# Fitting an antibody to a cytochrome b5 heme-binding domain protein

A surface rich in threonines, acidic groups and exposed backbone poses a chemical problem: its polar atoms are already well served by water, so a binder must replace the hydrogen bonds it displaces while covering whatever nonpolar surface is available. The site here was of this kind, on a cytochrome b5 heme-binding domain-containing protein from Bacillota, and the binder was an antibody Fv. All structures and binding outcomes below were computed, and none was measured.

Target sequence: MRLNMAQTFTKEELKQYDGQDGRKAYVAIDGTVYDLTDVPAWQGGKHHGQMAGNDLSEVIKKAPHQKSVLAKLPVVGTLTD

Starting VH and VL sequences: VH: QVQLQESGPGLVKPSETLSLTCTVSGFSVGSKALHWVRQAPGKGLEWLGVIISSGKTAYNTPFTSRLTISVDTSKNQFSLKLSSVTAADTAVYYCARLGTSGTVHWGQGTLVTVSS VL: EIVLTQSPDFQSVTPKEKVTITCRASQSVGSKLHWYQQKPDQSPKLLIKHASTLESGIPSRFSGSGSGTDFTLTINSLEAEDAATYYCQQHNYVPFTFGQGTKLEIK

Co-folded model of the target and the binder:
């Protein structure tokens, strides 16, 4: 899949997209940053002990159905570190 | 401890495919974004493309139809293939880690000459 | 694509003088800009990361400043070994891009 002009993120920058106080909710999975702001299950930036604003790559390995759902969300950039 | 080392043929004939391998040590090739950059003799640096942890790639616009970057995790290597080469593809090719947090490592570079 | 334009393309400089090289981005890259030094037959060497942070092992005569679209590399007292080509590189957007380079020579 091709990345056409994508903004980069660091893990520190990603922390600011935590879905709280009206902020966007982003997560990183395997170097790709997804927007989950409008996902009802993630309202408030939390879902089953997982928090937006984080790299969920290791956690998501234990939840392949959740990984497949998140991979369908809008891509907003890359985590290049 | 981190090292990147390019390898491959130094001479490629026009219209053929340029194929290079970067051997990585000090980290897992699947854990970081990895880049190819080239420099034609006497010219500036030209970013070619990146492969990220998911296996997704981004290529510089002039190369979108000719460039393939791939990973072999079993050998801790990633590779570049550039098809249909011409003399304009003669350059030193670098593999690199160009981390946005400032973690930067370059290979030593390998000259590839495209000539009959 | 983010275009980085360096100025000057070339400068001949007397030792111990101050050298200023600029890099202008076609749109904001925040502080995600690196500066490299490259000598003939060598890989690029990182000097300044994130616009203004000096890389470990780089002499303190090198400094970087700027954010957004306008960036500056400064060499406060030029040494003979500083003769090289200098590149800026943005890492805020993929694809990454480099400036066209600035070649410094010693008078």
């Amino acid at each position: 899949m091709r990345l056409n002009m994508a903004q980069t993120f660091t893990k520190e920058e990603l922390k600011q997209y935590d879905g709280q106080d009206g902020r966007k909710a982003y997560v990183a999975i395997d170097g790709t940053v997804y927007d989950l702001t409008d996902v009802p299950a993630w309202q408030g930036g939390k879902h089953h002990g997982q928090m937006a604003g984080n790299d969920l790559s290791e956690v998501i390995k234990k939840a392949p159905h959740q990984k497949s759902v998140l991979a369908k969300l809008p891509v907003v950039g890359t985590l290049t570190d | 401890q981190v090292q990147l080392q390019e390898s491959g043929p130094g001479l490629v004939k026009p219209s053929e495919t340029l194929s290079l391998t970067c051997t990585v040590s000090g980290f897992s090739v699947g854990s970081k974004a990895l880049h190819w950059v080239r420099q034609a003799p006497g010219k500036g640096l030209e970013w070619l493309g990146v492969i990220i942890s998911s296996g997704k790639t981004a290529y510089n616009t002039p190369f979108t139809s000719r460039l393939t970057i791939s990973v072999d995790t079993s050998k801790n290597q990633f590779s570049l293939k550039l098809s249909s080469v011409t003399a304009a593809d003669t350059a030193v090719y670098y593999c690199a880690r160009l981390g946005t947090s400032g973690t930067v490592h370059w290979g030593q570079g390998t000259l590839v000459t495209v000539s009959s | 694509e983010i275009v980085l334009t360096q100025s000057p393309d070339f400068q001949s400089v007397t030792p111990k003088e101050k050298v200023t090289i600029t890099c202008r981005a076609s749109q904001s890259v925040g502080s995600k800009l690196h500066w490299y030094q490259q000598k003939p037959d060598q890989s690029p060497k990182l000097l300044i990361k994130h616009a203004s942070t000096l890389e470990s092992g780089i002499p303190s005569r090198f400094s970087g400043s700027g954010s957004g679209t306008d960036f500056t590399l400064t060499i406060n007292s030029l040494e003979a070994e500083d003769a090289a080509t200098y590149y800026c590189q943005q890492h805020n957007y993929v694809p990454f891009t480099f400036g066209q380079g600035t070649k410094l020579e010693i008078k």

Numbering runs sequentially along each chain and follows no antibody scheme. In the starting model, CDR-L3 ran along target M5 to T8, CDR-H2 met target M1, L3, D30 and G31, and CDR-H3 reached target T80 and D81. Each trial was made on the best design so far, called the template, and compared with it.

## CDR-H2 and the edges of the site

Trial 1 made the edit VH S53R, which, according to the prediction, left the binder no better or worse at holding the target. Arginine lay against target D30, as serine had, and added a salt bridge to target D55. The cost of stripping water from the charges and ordering a long side chain may have cancelled the gain.

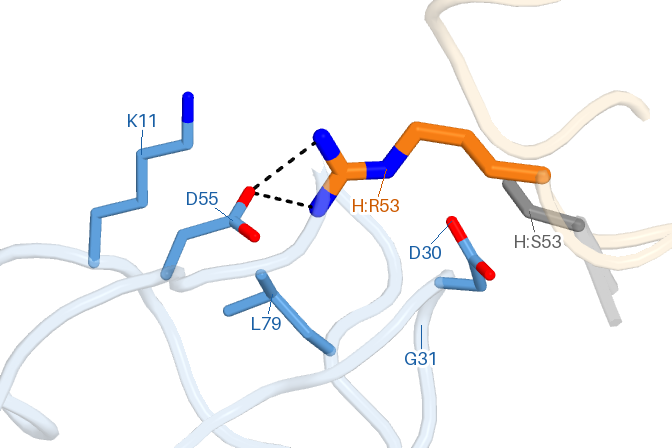
VH S53R near target D30 and D55, with the old side chain in gray, the new one in orange and target residues in blue. In every panel, a dashed line is a polar contact in that particular model; a bond that most other predictions lack is treated as absent in the text.

Trial 2 paired VH K56V with VL N92Q and was predicted to preserve affinity. The shorter valine only grazed target M1, and VH T57 lost its backbone hydrogen bond to target L3. VL 92 kept its bonds to target T8, probably because they came from its main chain, which glutamine supplied equally well.

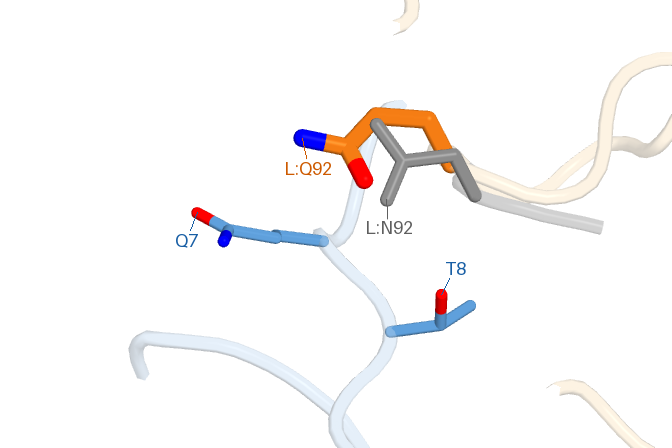
VL N92Q beside target Q7 and T8.

For trial 3, VH K32H, no effect on affinity was expected. Histidine rested against target D81, which lysine had scarcely reached, but VH S54 lost its packing with target D30 and VH T100 a hydrogen bond to target T80. Gains and losses appeared to balance.

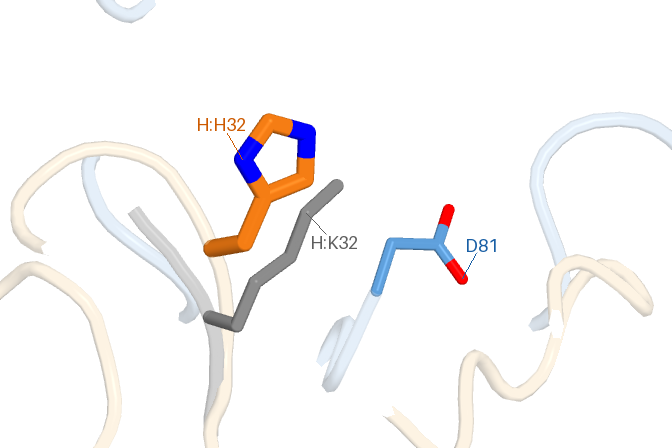
VH K32H beside target D81.

## CDR-H3 and the target's C terminus

Trial 4 combined VH G99F with VL Q27Y, and the modelled hold on the target stayed about the same. Neither ring found a real partner: phenylalanine merely brushed target D81, and tyrosine gave up glutamine's faint contact with target M5. VH K56 also slipped off target M1.

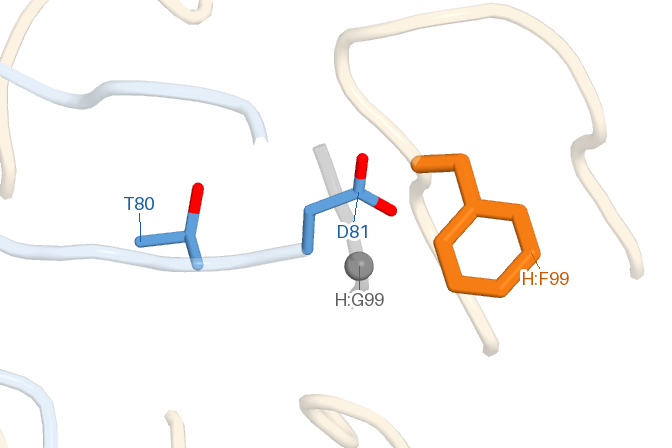
VH G99F near target T80 and D81.

Trial 5, VH T100H, was computed to be affinity-preserving. Histidine kept the main-chain bond to target D81, gave up threonine's side-chain bonds to target T80 and D81, and leaned on target T10 instead of T8. VH S54 and S101 also lost hydrogen bonds, while VH K56 gained bonds to target D30 and T32, perhaps in compensation. The starting design remained the template.

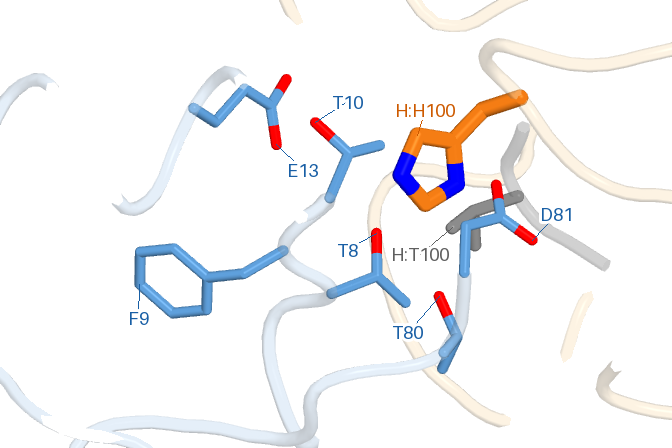
VH T100H among target T8, T10, T80 and D81.

In trial 6, VH S101A, the predicted effect on affinity was beneficial. Serine had hydrogen-bonded to target D81, whereas alanine settled against target T10. VH K56 gained a bond to target T32, although VH T100 loosened from target T8 and T80 and VH S54 lost a backbone bond to target D30. Covering a threonine with a methyl group may have been worth more than bonding to a well-hydrated terminal aspartate. The edit was carried forward.

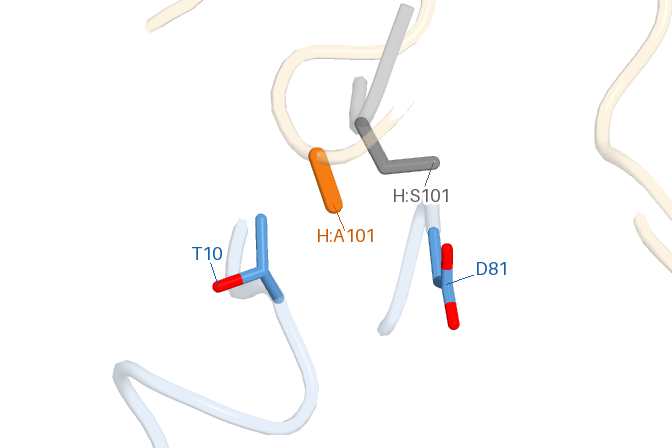
VH S101A with target T10 and D81.

## The VL loops and the target's N-terminal stretch

Trial 7 introduced VL Y93Q, which was predicted to make the binder far worse at holding the target. Tyrosine had lain across target M5 and Q7, and with glutamine the complex could not be modelled reliably. The broad ring may have been a support that this version of the loop needed.

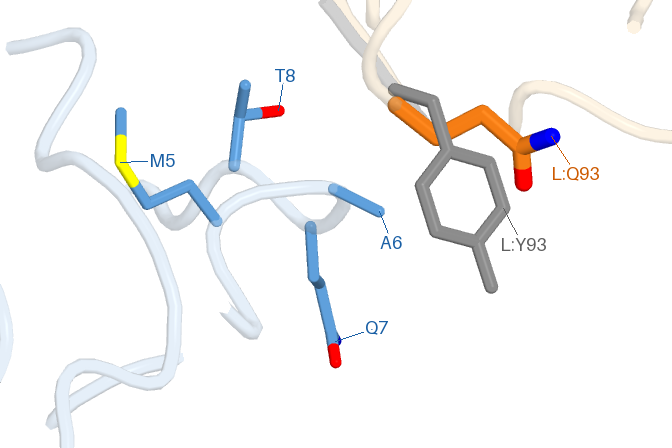
VL Y93Q alongside target M5 to T8.

Trial 8, VH T100S with VL N92L, was computed to be strongly affinity-lowering. In the template, VH T100 had only skimmed target T10, while the main chain of VL N92 had bonded to target T8. The variant had no dependable placement, and those earlier contacts did not explain so large a loss or show which edit caused it.

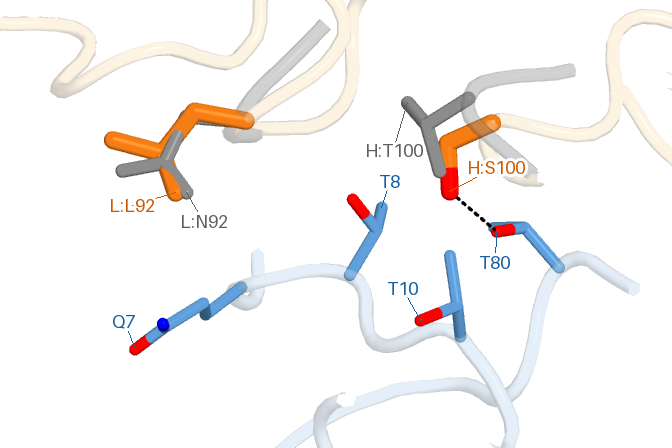
VL N92L and VH T100S with target Q7, T8, T10 and T80.

Trial 9 joined VL Y93Q to VL P95L, and the predicted effect on affinity was highly beneficial. Proline had hardly met target N4 and M5, but leucine nestled against N4 and formed a backbone-to-backbone hydrogen bond with it. Glutamine retained the contact with target M5. The binder also shifted, bringing VH S53 into hydrogen bonds with the backbone of target I29 and D30, while VH A33 left target T80 and VH I52 left target G31.

Proline lacks an amide hydrogen and restricts the backbone, so replacing it plausibly let the loop pair further along the target. Since VL Y93Q alone had fared badly on the same template, P95L evidently made the difference, though whether glutamine helped in its company was untested. Both edits entered the template.

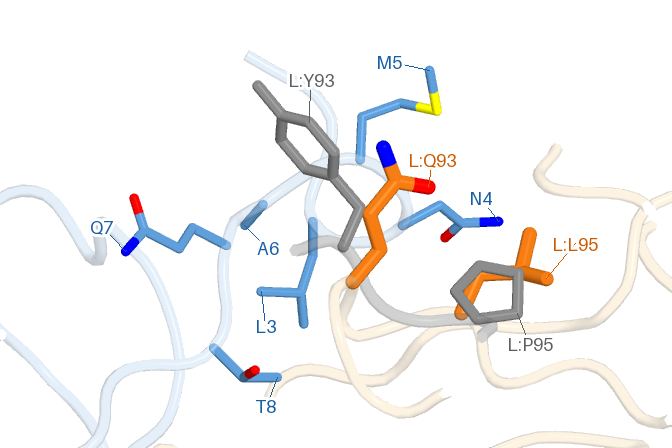
VL Y93Q and P95L along target L3 to T8.

Trial 10 made the edit VL K32Y, and the predicted hold on the target became far weaker. Lysine had formed a salt bridge with target E13 and a hydrogen bond to the backbone of target T8. No trustworthy arrangement emerged with tyrosine, suggesting that a neutral ring could not stand in for that flexible positive group.

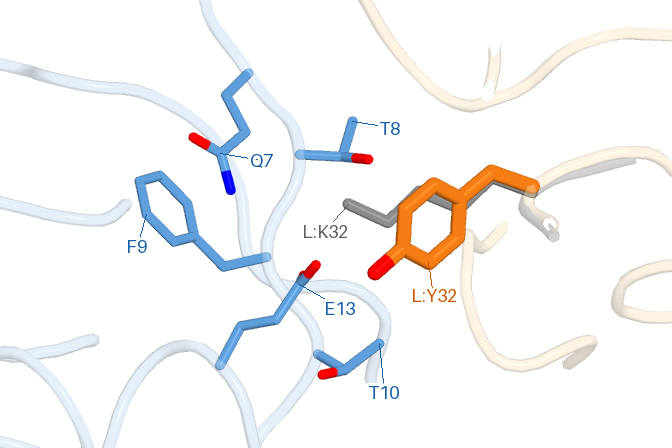
VL K32Y, laid onto the earlier design's pose, near target T8 and E13.

## CDR-H2 and its neighbours across the interface

Trial 11, VH I52L with VL K32D, was predicted to lower affinity sharply. Isoleucine had contacted target L3 and T78, and the variant could not be placed with confidence. Aspartate would put a negative charge near target E13, where lysine had supplied a positive one. That was a plausible cause, but this trial alone could not separate the edits.

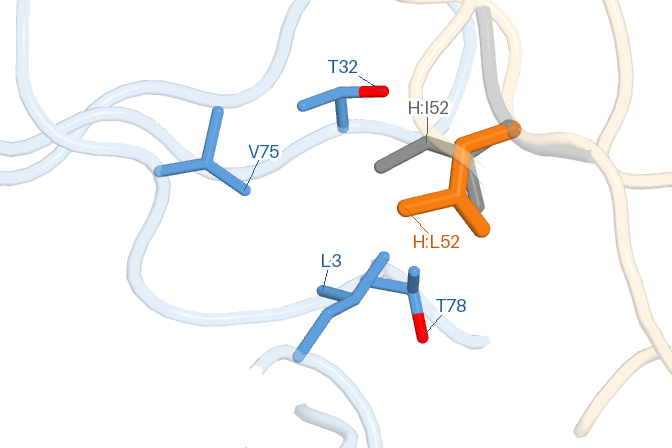
VH I52L, laid onto the earlier design's pose, among target L3, T32, V75 and T78.

For trial 12, VH A58T with VL F96L, the computed effect on affinity was severely detrimental. Alanine had fitted against target L3 and N4, and phenylalanine had lightly touched target T8. Neither replacement held a steady contact. The binder moved, separating VH I52 from target L3 and breaking the bonds from VH S53 to target I29 and D30. New contacts elsewhere apparently did not compensate.

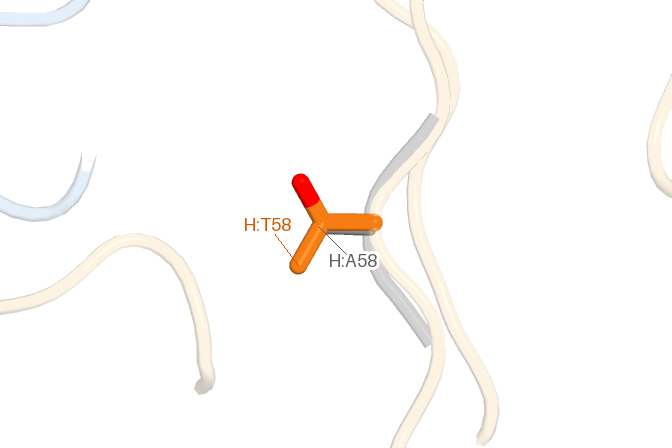
VH A58T, with the old binder laid onto the new pose and no target residue close enough to be drawn.

Trial 13 tested VH A58H, which in the prediction left the binder much less able to hold the target. Histidine lost alanine's fit against target L3 and N4 and only grazed target T78. The binder again moved, losing the same VH I52 and S53 contacts. With both larger residues accompanying this displacement, the position probably had room for little more than a methyl group.

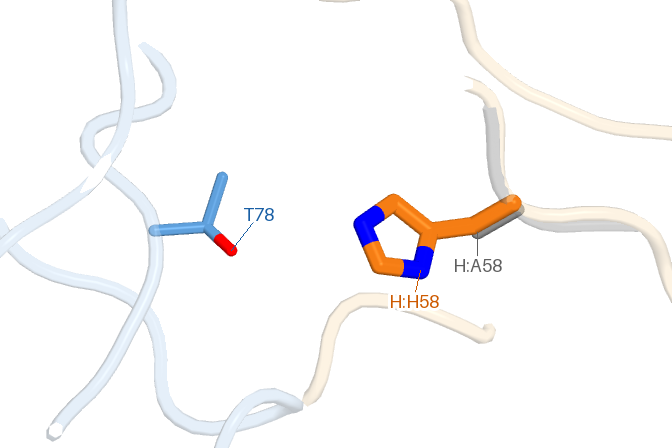
VH A58H near target T78, with the old binder laid onto the new pose.

Trial 14, VH I52L alone, was modelled as affinity-enhancing. Leucine covered target L3 and T78 just as isoleucine had, and VL H91 gained a hydrogen bond to target T80. Moving the side chain's branch one carbon outward may have let the surfaces settle together more comfortably. The edit joined the template, and its result pointed to VL K32D as the likely source of the loss in trial 11.

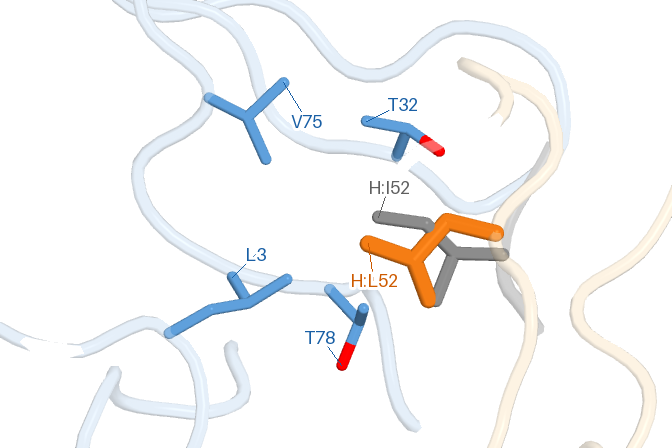
VH I52L among target L3, T32, V75 and T78.

Trial 15 combined VH L52T with VH S53Y, and the expected effect on affinity was strongly detrimental. No reliable complex was obtained. Threonine would offer target L3 and T78 less nonpolar surface, while tyrosine would be hard to fit where serine's small hydroxyl had bonded to target I29, D30 and T32. Either edit, or both, could have been responsible.

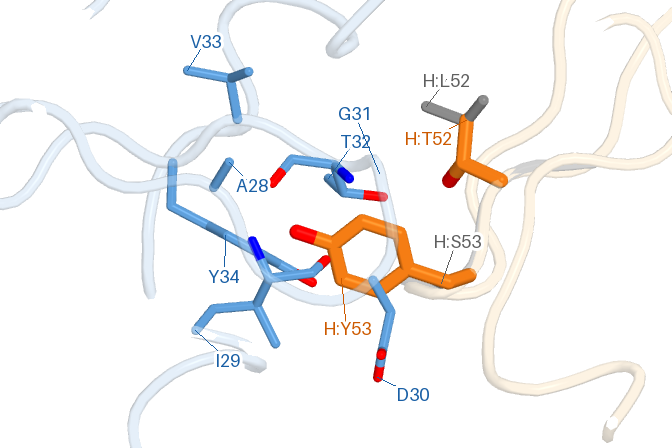
VH L52T and S53Y, laid onto the earlier design's pose, beside target A28 to Y34.

## CDR-L3 along the target backbone

Trial 16 made the edit VL V94L, which was predicted to weaken the hold on the target greatly. Valine had touched target L3, N4 and A6, but leucine kept only the packing and backbone bond with A6. VH A58 and Y59 also lost target N4, and VL Q93 lost target M5. The longer side chain seemed to have nudged this stretch of the target away from both chains.

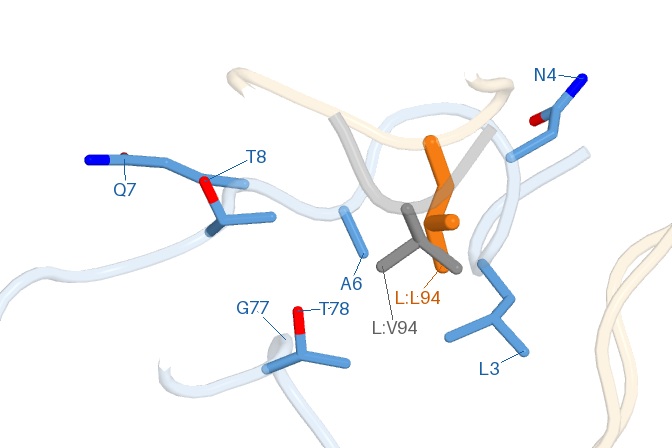
VL V94L with target L3, N4 and A6 and their neighbours.

Trial 17, VL N92S, was computed to be affinity-preserving, and the template was unchanged. Serine made the same main-chain bonds to target T8 as asparagine, and as glutamine had earlier. The position therefore appeared to accept several polar side chains, while leucine had been tried only in the unfavourable pair of trial 8.

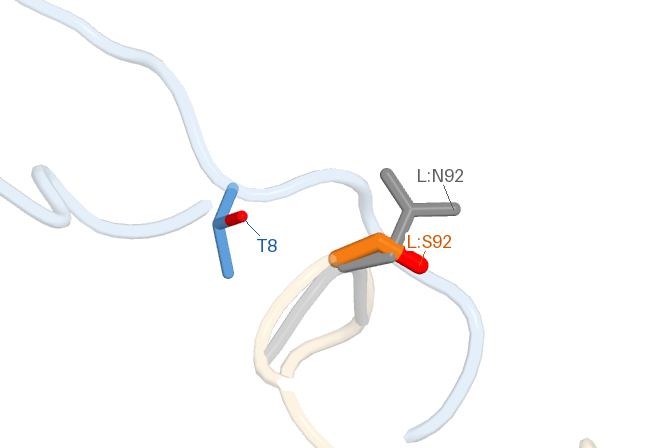
VL N92S beside target T8.

## The whole interface

The best design was that of trial 14, carrying VH I52L and S101A with VL Y93Q and P95L. It was predicted to bind far better than the starting design, and its interface was modelled with confidence.

Final VH and VL sequences: VH: QVQLQESGPGLVKPSETLSLTCTVSGFSVGSKALHWVRQAPGKGLEWLGVILSSGKTAYNTPFTSRLTISVDTSKNQFSLKLSSVTAADTAVYYCARLGTAGTVHWGQGTLVTVSS VL: EIVLTQSPDFQSVTPKEKVTITCRASQSVGSKLHWYQQKPDQSPKLLIKHASTLESGIPSRFSGSGSGTDFTLTINSLEAEDAATYYCQQHNQVLFTFGQGTKLEIK

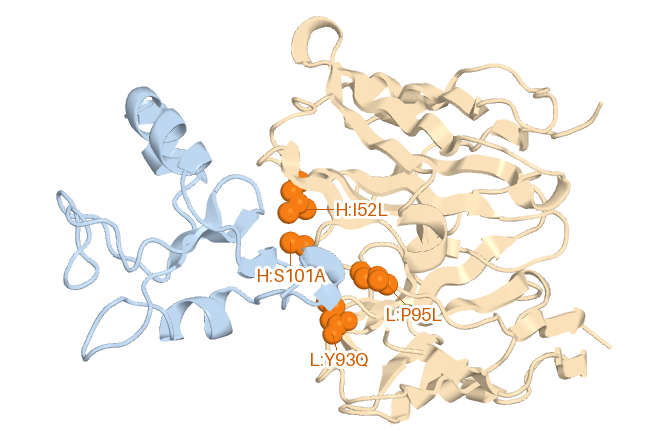
The whole final complex, with the target in pale blue, the binder in pale orange and side chains that differ from the start as orange spheres.

The predictions favoured a CDR-L3 that paired its backbone with the target's, through VL 92, 94 and 95 against target T8, A6 and N4. That meant a polar residue at VL 92, compact valine at VL 94, and leucine at VL 95 alongside glutamine at VL 93. Nearby, lysine at VL 32 supplied the positive charge for target E13, and VL H91 linked target T8 and T80.

In VH, they favoured close-fitting side chains of modest size: leucine at 52 against target L3 and T78, serine at 53 for the backbone of target I29 and D30, and alanine at 58 against target L3 and N4. Alanine was also preferred to serine at VH 101.

The changes to avoid, by these predictions, were extra bulk at VH 58 or VL 94, loss of the charge at VL 32, glutamine at VL 93 while proline remained at VL 95, and threonine at VH 52 together with tyrosine at VH 53. An added salt bridge or aromatic rings at the margins brought no expected gain, which suggested that this target mainly rewarded backbone pairing supported by snug nonpolar contacts.